The target was a DUF3081 domain-containing protein from Thalassotalea: MENLIDNKLALTAFERITRLGEKTDTGYQFQGVSAWQDYDGYTCFLGYNDVTMTLMFHGKYDIEYSTSDSLKQFMKKINLICAD

The starting nanobody, numbered sequentially along its chain, was: QVQLVESGGGSVQAGGSLRLSCAASGRTSSILMVAWFRQAPGKERENVAVIMIRSGNTYYAESVKGRFTISRDNAKNTVYLQMNSLKPEDTAVYYCAAYERAYDSSGTFYVERYWGQGTQVTVSS

In silico complex, binder last:
Amino acid sequence: MENLIDNKLALTAFERITRLGEKTDTGYQFQGVSAWQDYDGYTCFLGYNDVTMTLMFHGKYDIEYSTSDSLKQFMKKINLICAD
Amino acid sequence: QVQLVESGGGSVQAGGSLRLSCAASGRTSSILMVAWFRQAPGKERENVAVIMIRSGNTYYAESVKGRFTISRDNAKNTVYLQMNSLKPEDTAVYYCAAYERAYDSSGTFYVERYWGQGTQVTVSS
């Protein structure tokens, strides 16, 4: 399940959301996906509905989600953001 | 909404061990992860270890791999940092941080970060 999205794709999405997206009080939002960065810890977050993807140092990541459908919708949004 | 209290710091000789605790109170059900950071005098704060609360996955800075272990006791809402084979270079104030899933007034997801007040660790040669 976790192998449906690779780290490079997620990092690309993060970069696009922070460059093209709207600044919010807490981070950035682009096409419904939120991005937040922890400068002190080099940790980045992507959020969409009930899905949270945590991007950590050295290419490590973790994804929390409620259902496989939620994860699939998240993947769809990430792929659309990266296809630009 | 989340309060963090660190404990367990102190002074120890090189090669010794300490166990730090980070006790969480308040609304802890939305905590995604807990991290330990440290800051030595004259240096920038650095991430030392991370535990993802739901999955239990852990991650470590290269400088502490094999010596430090982060763990949790969900029944007590407490995260621990077991520090073994301590070196003078580990001397620092250690902070825990909790990361909570949250939503702003527009319903947009973000992560709220809470800090403890820190606990001093001193390792003498």

Every structure and outcome described here was predicted by a model, and none was measured.

The first round made the replacement M52F in the binder's CDR2, and the variant was predicted to bind better than the starting design. The phenylalanine lay against target T54, M56 and D62, just as the methionine had, while binder M33 lost touch with target T43. A flat, rigid ring probably covered this patch of strands better than a flexible chain did. This variant became the parent sequence.

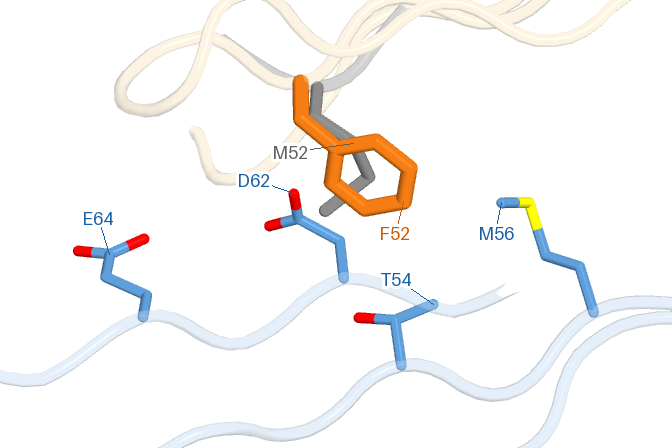
M52F, with the old side chain in gray, the new one in orange, and target T54, M56, D62 and E64 in blue. Dashes in these pictures mark polar contacts in a single prediction; the discussion ignores those that don't recur across predictions.

Round two paired F52N with R101N in CDR3, and the variant showed greatly reduced predicted binding. The model could no longer place the binder reliably. In the parent sequence, R101 had hydrogen-bonded to target T52 and the backbone of N49 and D50. Asparagine plausibly offered neither that reach nor the ring's broad surface, and both replacements were dropped.

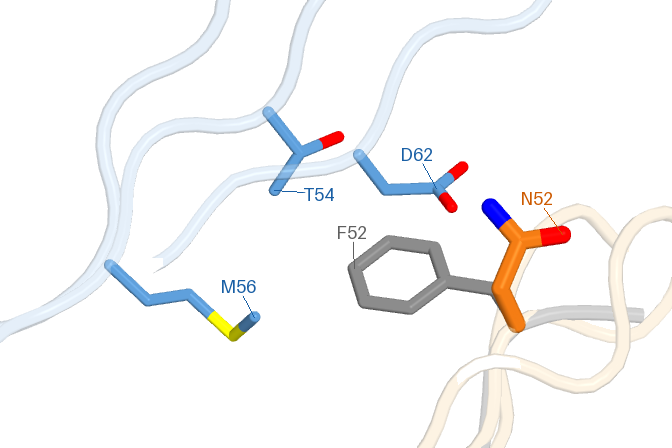
F52N overlaid on the parent pose, with target T54, M56 and D62.

In round three, S55V, R101L and F109W together appeared to compromise modelled binding severely. No dependable binding mode emerged. Valine and leucine could not supply the side-chain hydrogen bonds that binder S55 had made to target D62, or R101 to target T52. Tryptophan may also have been too bulky where binder F109 had rested on target S34, F45, G47 and T52.

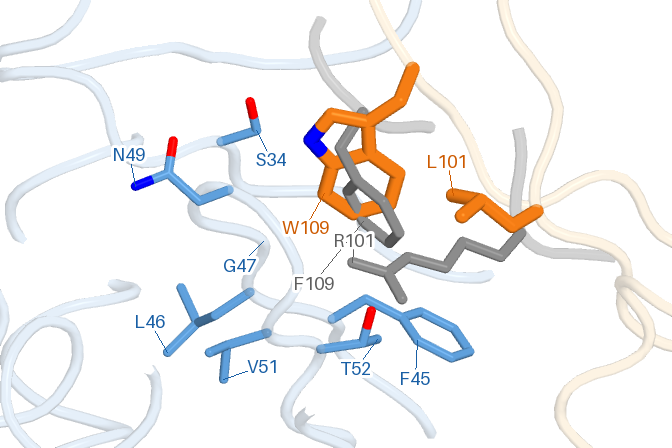
F109W and R101L overlaid on the parent pose, near target S34, F45, G47, N49 and T52.

Taken as a pair, the CDR3 replacements Y99H and F109A in round four were predicted to disfavor binding strongly. Binder Y99 had hydrogen-bonded to target D38 and, like F109, leaned on target F45. Shrinking both presumably stripped away much of the cover around that ring, although the resulting complex was too uncertain to inspect.

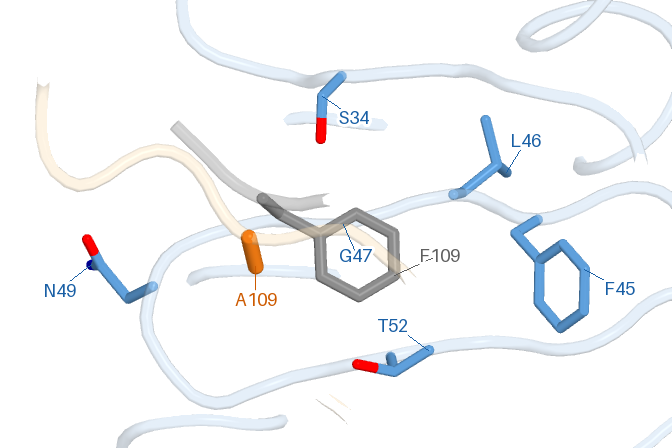
F109A beside target S34, F45, G47 and T52.

The Y103F and F109M mutant of round five looked like a step backward in the prediction. Without its hydroxyl, binder residue 103 lost a hydrogen bond to the backbone of target N49, and the methionine kept only target G47 among the ring's former partners. Binder K65 was no longer close to the like-charged target K60, but any relief was apparently too small to compensate.

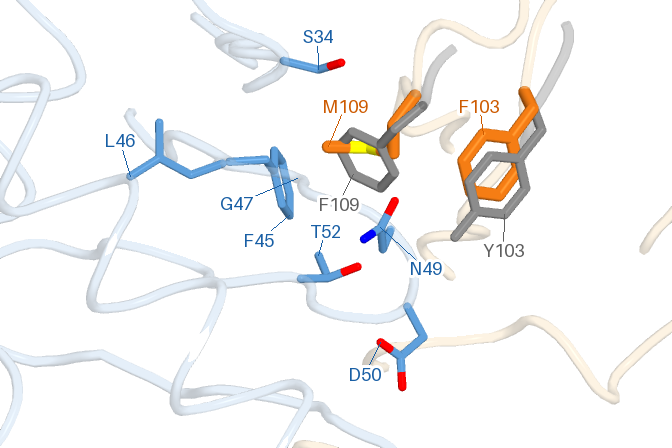
F109M and Y103F with target S34, F45, G47, N49 and T52.

Following Y59M, R101Y and R113K in round six, computed affinity fell far below that of the parent sequence. In CDR2, Y59 had lain on target M56 and K60 and hydrogen-bonded to the backbone of Y61, while binder R113 had formed salt bridges with target D38 and D40. Lysine preserved that charge, making the other replacements likelier culprits, but there was no trustworthy pose in which to check.

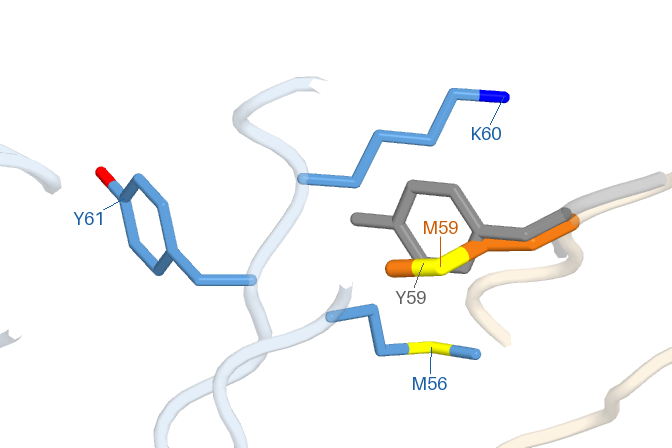
Y59M with target M56, K60 and Y61.

Next to the parent sequence, round seven's L32N, V50T and F52L variant was predicted to bind far worse. It found no settled position on the target. L32 in CDR1 had touched target F45 and T52, while binder V50 and F52 had shared target M56. Making two of these side chains polar and trimming the third probably weakened the hydrophobic part of the interface.

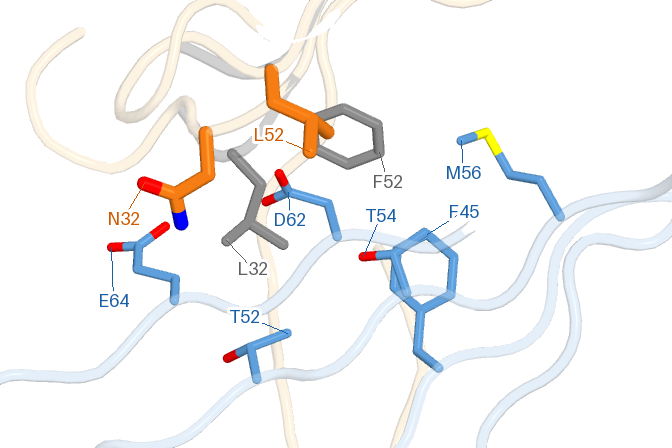
F52L and L32N overlaid on the parent pose, with target F45, T52, T54, M56 and D62.

The N57D and F109Q variant of round eight showed sharply reduced binding in the model, which left its placement unresolved. Binder N57 had hydrogen-bonded to target D62, so an aspartate there would be expected to set one negative charge against another. Glutamine, meanwhile, put a polar amide where a ring had met target F45 and G47. Either could have done the damage.

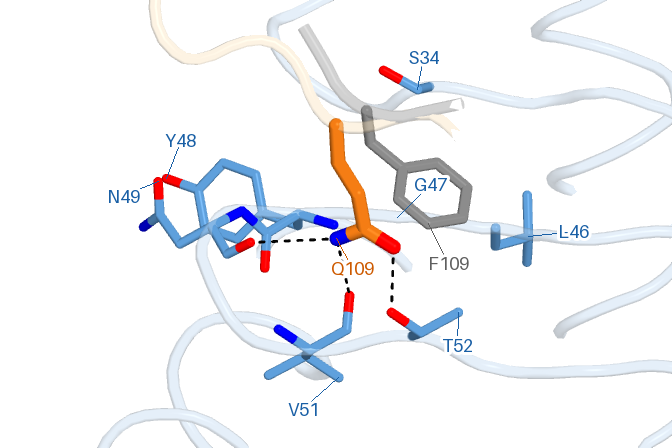
F109Q among target S34, G47, N49 and T52.

According to the prediction, F52N, F109L and V111L in round nine compromised binding badly. Binder V111 had nestled against target W36 and F45. The leucines kept CDR3 hydrophobic but changed its shape, and the asparagine again removed the CDR2 ring. No convincing complex remained, the effects could not be separated, and the parent sequence still carried only M52F.

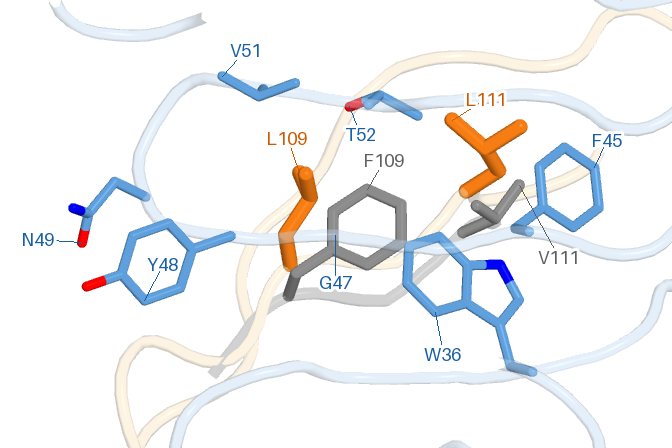
F109L and V111L with target W36, F45, G47 and T52.

Taken together, S106G and T108V in round ten appeared to favor predicted binding. In CDR3, T108 had only grazed target Q29 and S34, whereas valine settled against target T24 and Q29, suggesting that a methyl suited this spot better than a hydroxyl. Binder residue 106 made no lasting contact before or after, so any contribution from glycine may have come through loop shape. Both were carried forward.

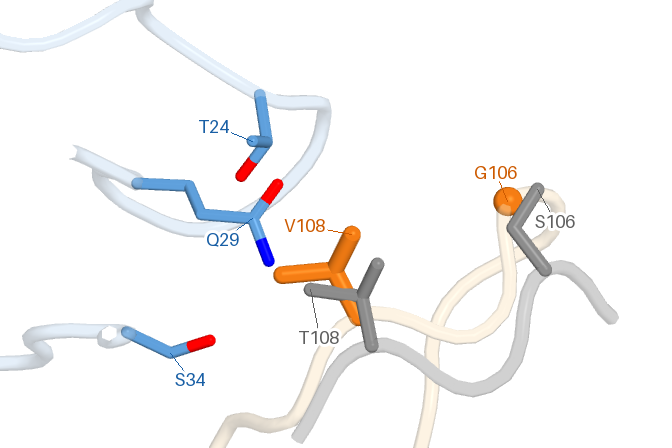
T108V and S106G with target T24, Q29 and S34.

Round eleven's Y99F, V108T and Y110N mutant honestly looked like a long step backward in the model, with no reliable docking. It removed the hydroxyl through which Y99 presumably bonded to target D38, undid the new valine, and took away the Y110 ring that had rested on target T26 and W36. Earlier designs had docked with T108, so that reversion alone seemed an unlikely explanation.

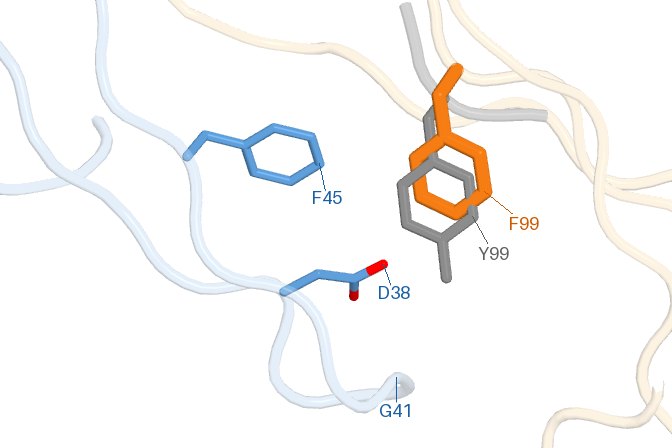
Y99F with target D38, G41 and F45.

After F52M and R101W in round twelve, predicted affinity decreased steeply relative to the parent sequence. The binder's position became uncertain, which the contacts did not readily explain, since R101 had by then only brushed target T52. Because the starting design had accommodated M52, suspicion fell mainly on the tryptophan's bulk or the loss of the arginine's charge.

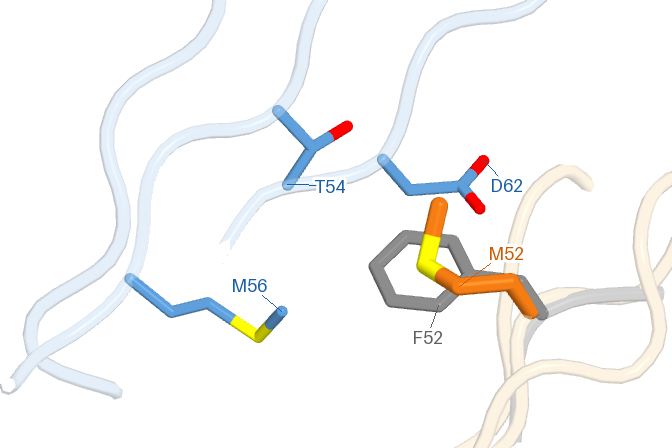
F52M overlaid on the parent pose, with target T54, M56 and D62.

Compared with the parent sequence, the Y103W and R113K variant of round thirteen was predicted to bind better. Lysine kept the salt bridges to target D38 and D40 and lay against D38, where arginine had lain against D40. Tryptophan, like tyrosine, merely skimmed target N49, so the lysine seemed the likelier contributor. Elsewhere, binder R101 closed on target T52, binder W115 met target D40, and the F109 backbone gained a hydrogen bond to target S34. Both replacements were kept.

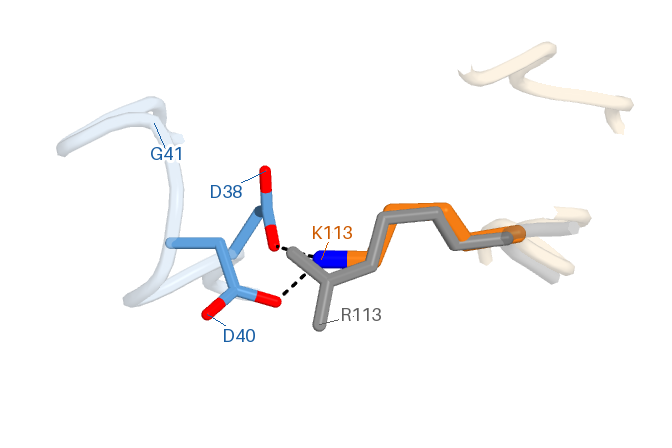
R113K with target D38, D40 and G41.

In round fourteen, the Y110G and K113R variant showed reduced predicted binding. Arginine still paired with target D38 and D40, but glycine gave up the tyrosine's hold on target T26 and W36, keeping only a faint touch on T26. Binder F109 left target F45 and L46 and switched its backbone hydrogen bond from S34 to T26, while binder D104 approached the like-charged target D25. These shifts may have added up to the loss, and the variant was set aside.

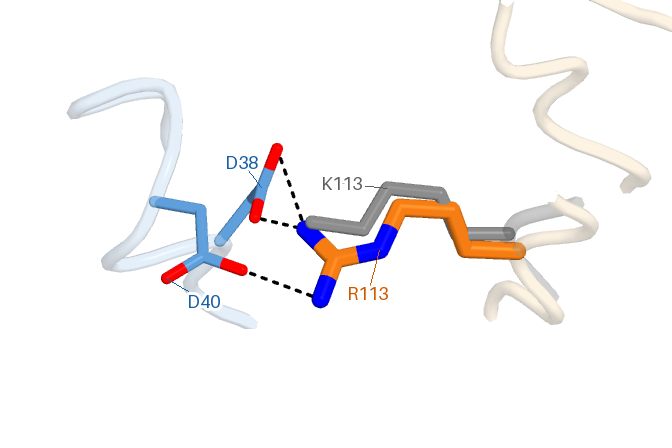
K113R with target D38 and D40.

Round fifteen combined L32F, W103Y and Y110G, which appeared to boost computed binding. Phenylalanine offered a larger surface to the leucine's partners, target F45 and T52, while binder residues 103 and 110 made only glancing contact. CDR3 rearranged so that G106 and V108 formed backbone-to-backbone hydrogen bonds with target N49, and V108 moved from target Q29 to W36. Binder R101 lost its packing on target T52, and F109 its bond to target S34. Y110G had now appeared in both a loss and a gain, so its effect may have depended on its company. All three entered the parent sequence.

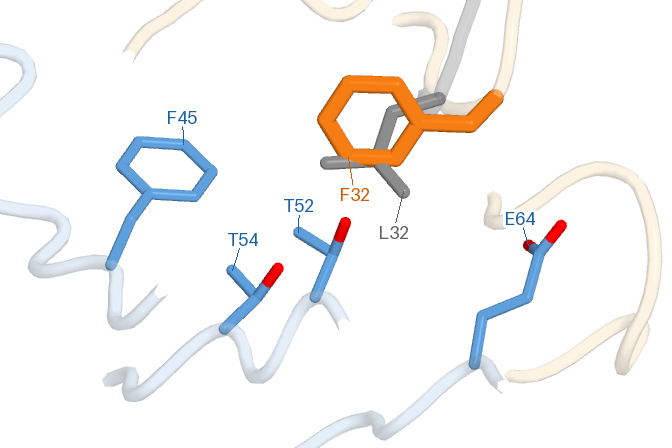
L32F with target F45, T52, T54 and E64.

As a pair, R101W and V111P in round sixteen were predicted to disfavor binding heavily. Binder R101 had held target T52 by a hydrogen bond and E64 by a salt bridge, and binder V111 had sat on target W36. The nanobody now shifted, bringing tryptophan to target L11, F14 and E15 and proline to target Y42. Binder F32, R54 and G106 lost their respective contacts with target T52, Y65 and N49, so the new contacts looked like a symptom of displacement.

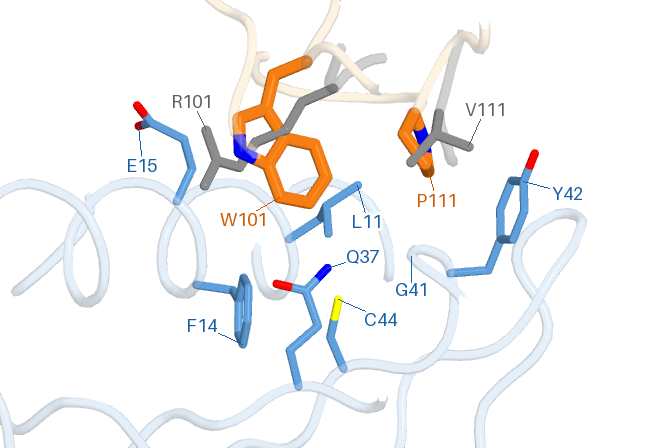
R101W and V111P, with the old binder overlaid on the new pose, near target L11, F14, E15 and Y42.

The F52Y, Y103L and V108L mutant of round seventeen looked like a large step backward in predicted binding and gave no credible complex. Tyrosine added a hydroxyl where F52 had fitted against target T54, M56 and D62. Leucine may have crowded the space V108 had occupied beside target W36, G47 and D50. Binder Y103 had scarcely reached target N49, though a role in shaping the loop could not be excluded.

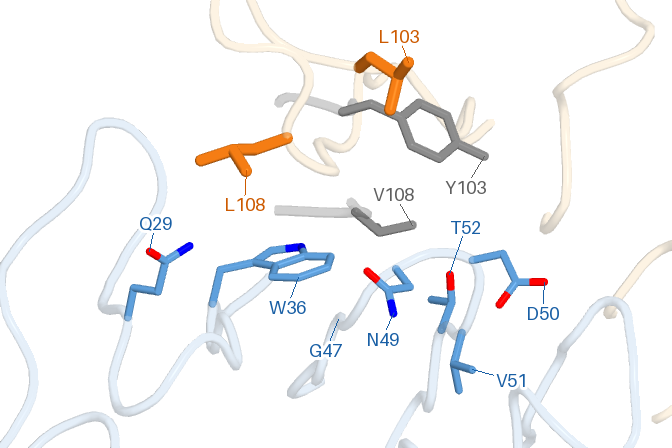
V108L and Y103L overlaid on the parent pose, with target W36, G47, N49 and D50.

The best design was therefore that of round fifteen, carrying L32F, M52F, S106G, T108V, Y110G and R113K. It had a confidently modelled interface and was predicted to bind far better than the starting nanobody.

Its sequence was: QVQLVESGGGSVQAGGSLRLSCAASGRTSSIFMVAWFRQAPGKERENVAVIFIRSGNTYYAESVKGRFTISRDNAKNTVYLQMNSLKPEDTAVYYCAAYERAYDSGGVFGVEKYWGQGTQVTVSS

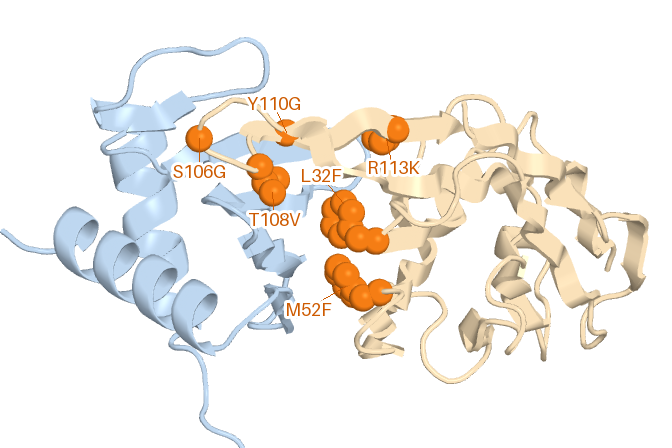
The final complex, with the target in pale blue, the binder in pale orange, and side chains that differ from the start as orange spheres.

Overall, the predictions favored hydrophobic cover for the target's strands: binder F32 on target F45 and T52, binder F52 and Y59 around target M56, and compact valines at binder 108 and 111 against target W36. They also favored polar partners for the target's acidic residues, with binder Y99 at D38, K113 at D38 and D40, S55 and N57 at D62, and R101 at E64. The preferred CDR3 had glycines at 106 and 110, kept F109 beside target T26, and paired its backbone with that of target N49.

The predictions disfavored variants that replaced binder F52, Y99, R101 or F109, put polar side chains on the hydrophobic patch, or set an acid beside target D62. Only M52F was tested alone, so the other preferences were inferences from combined replacements and their modelled contacts.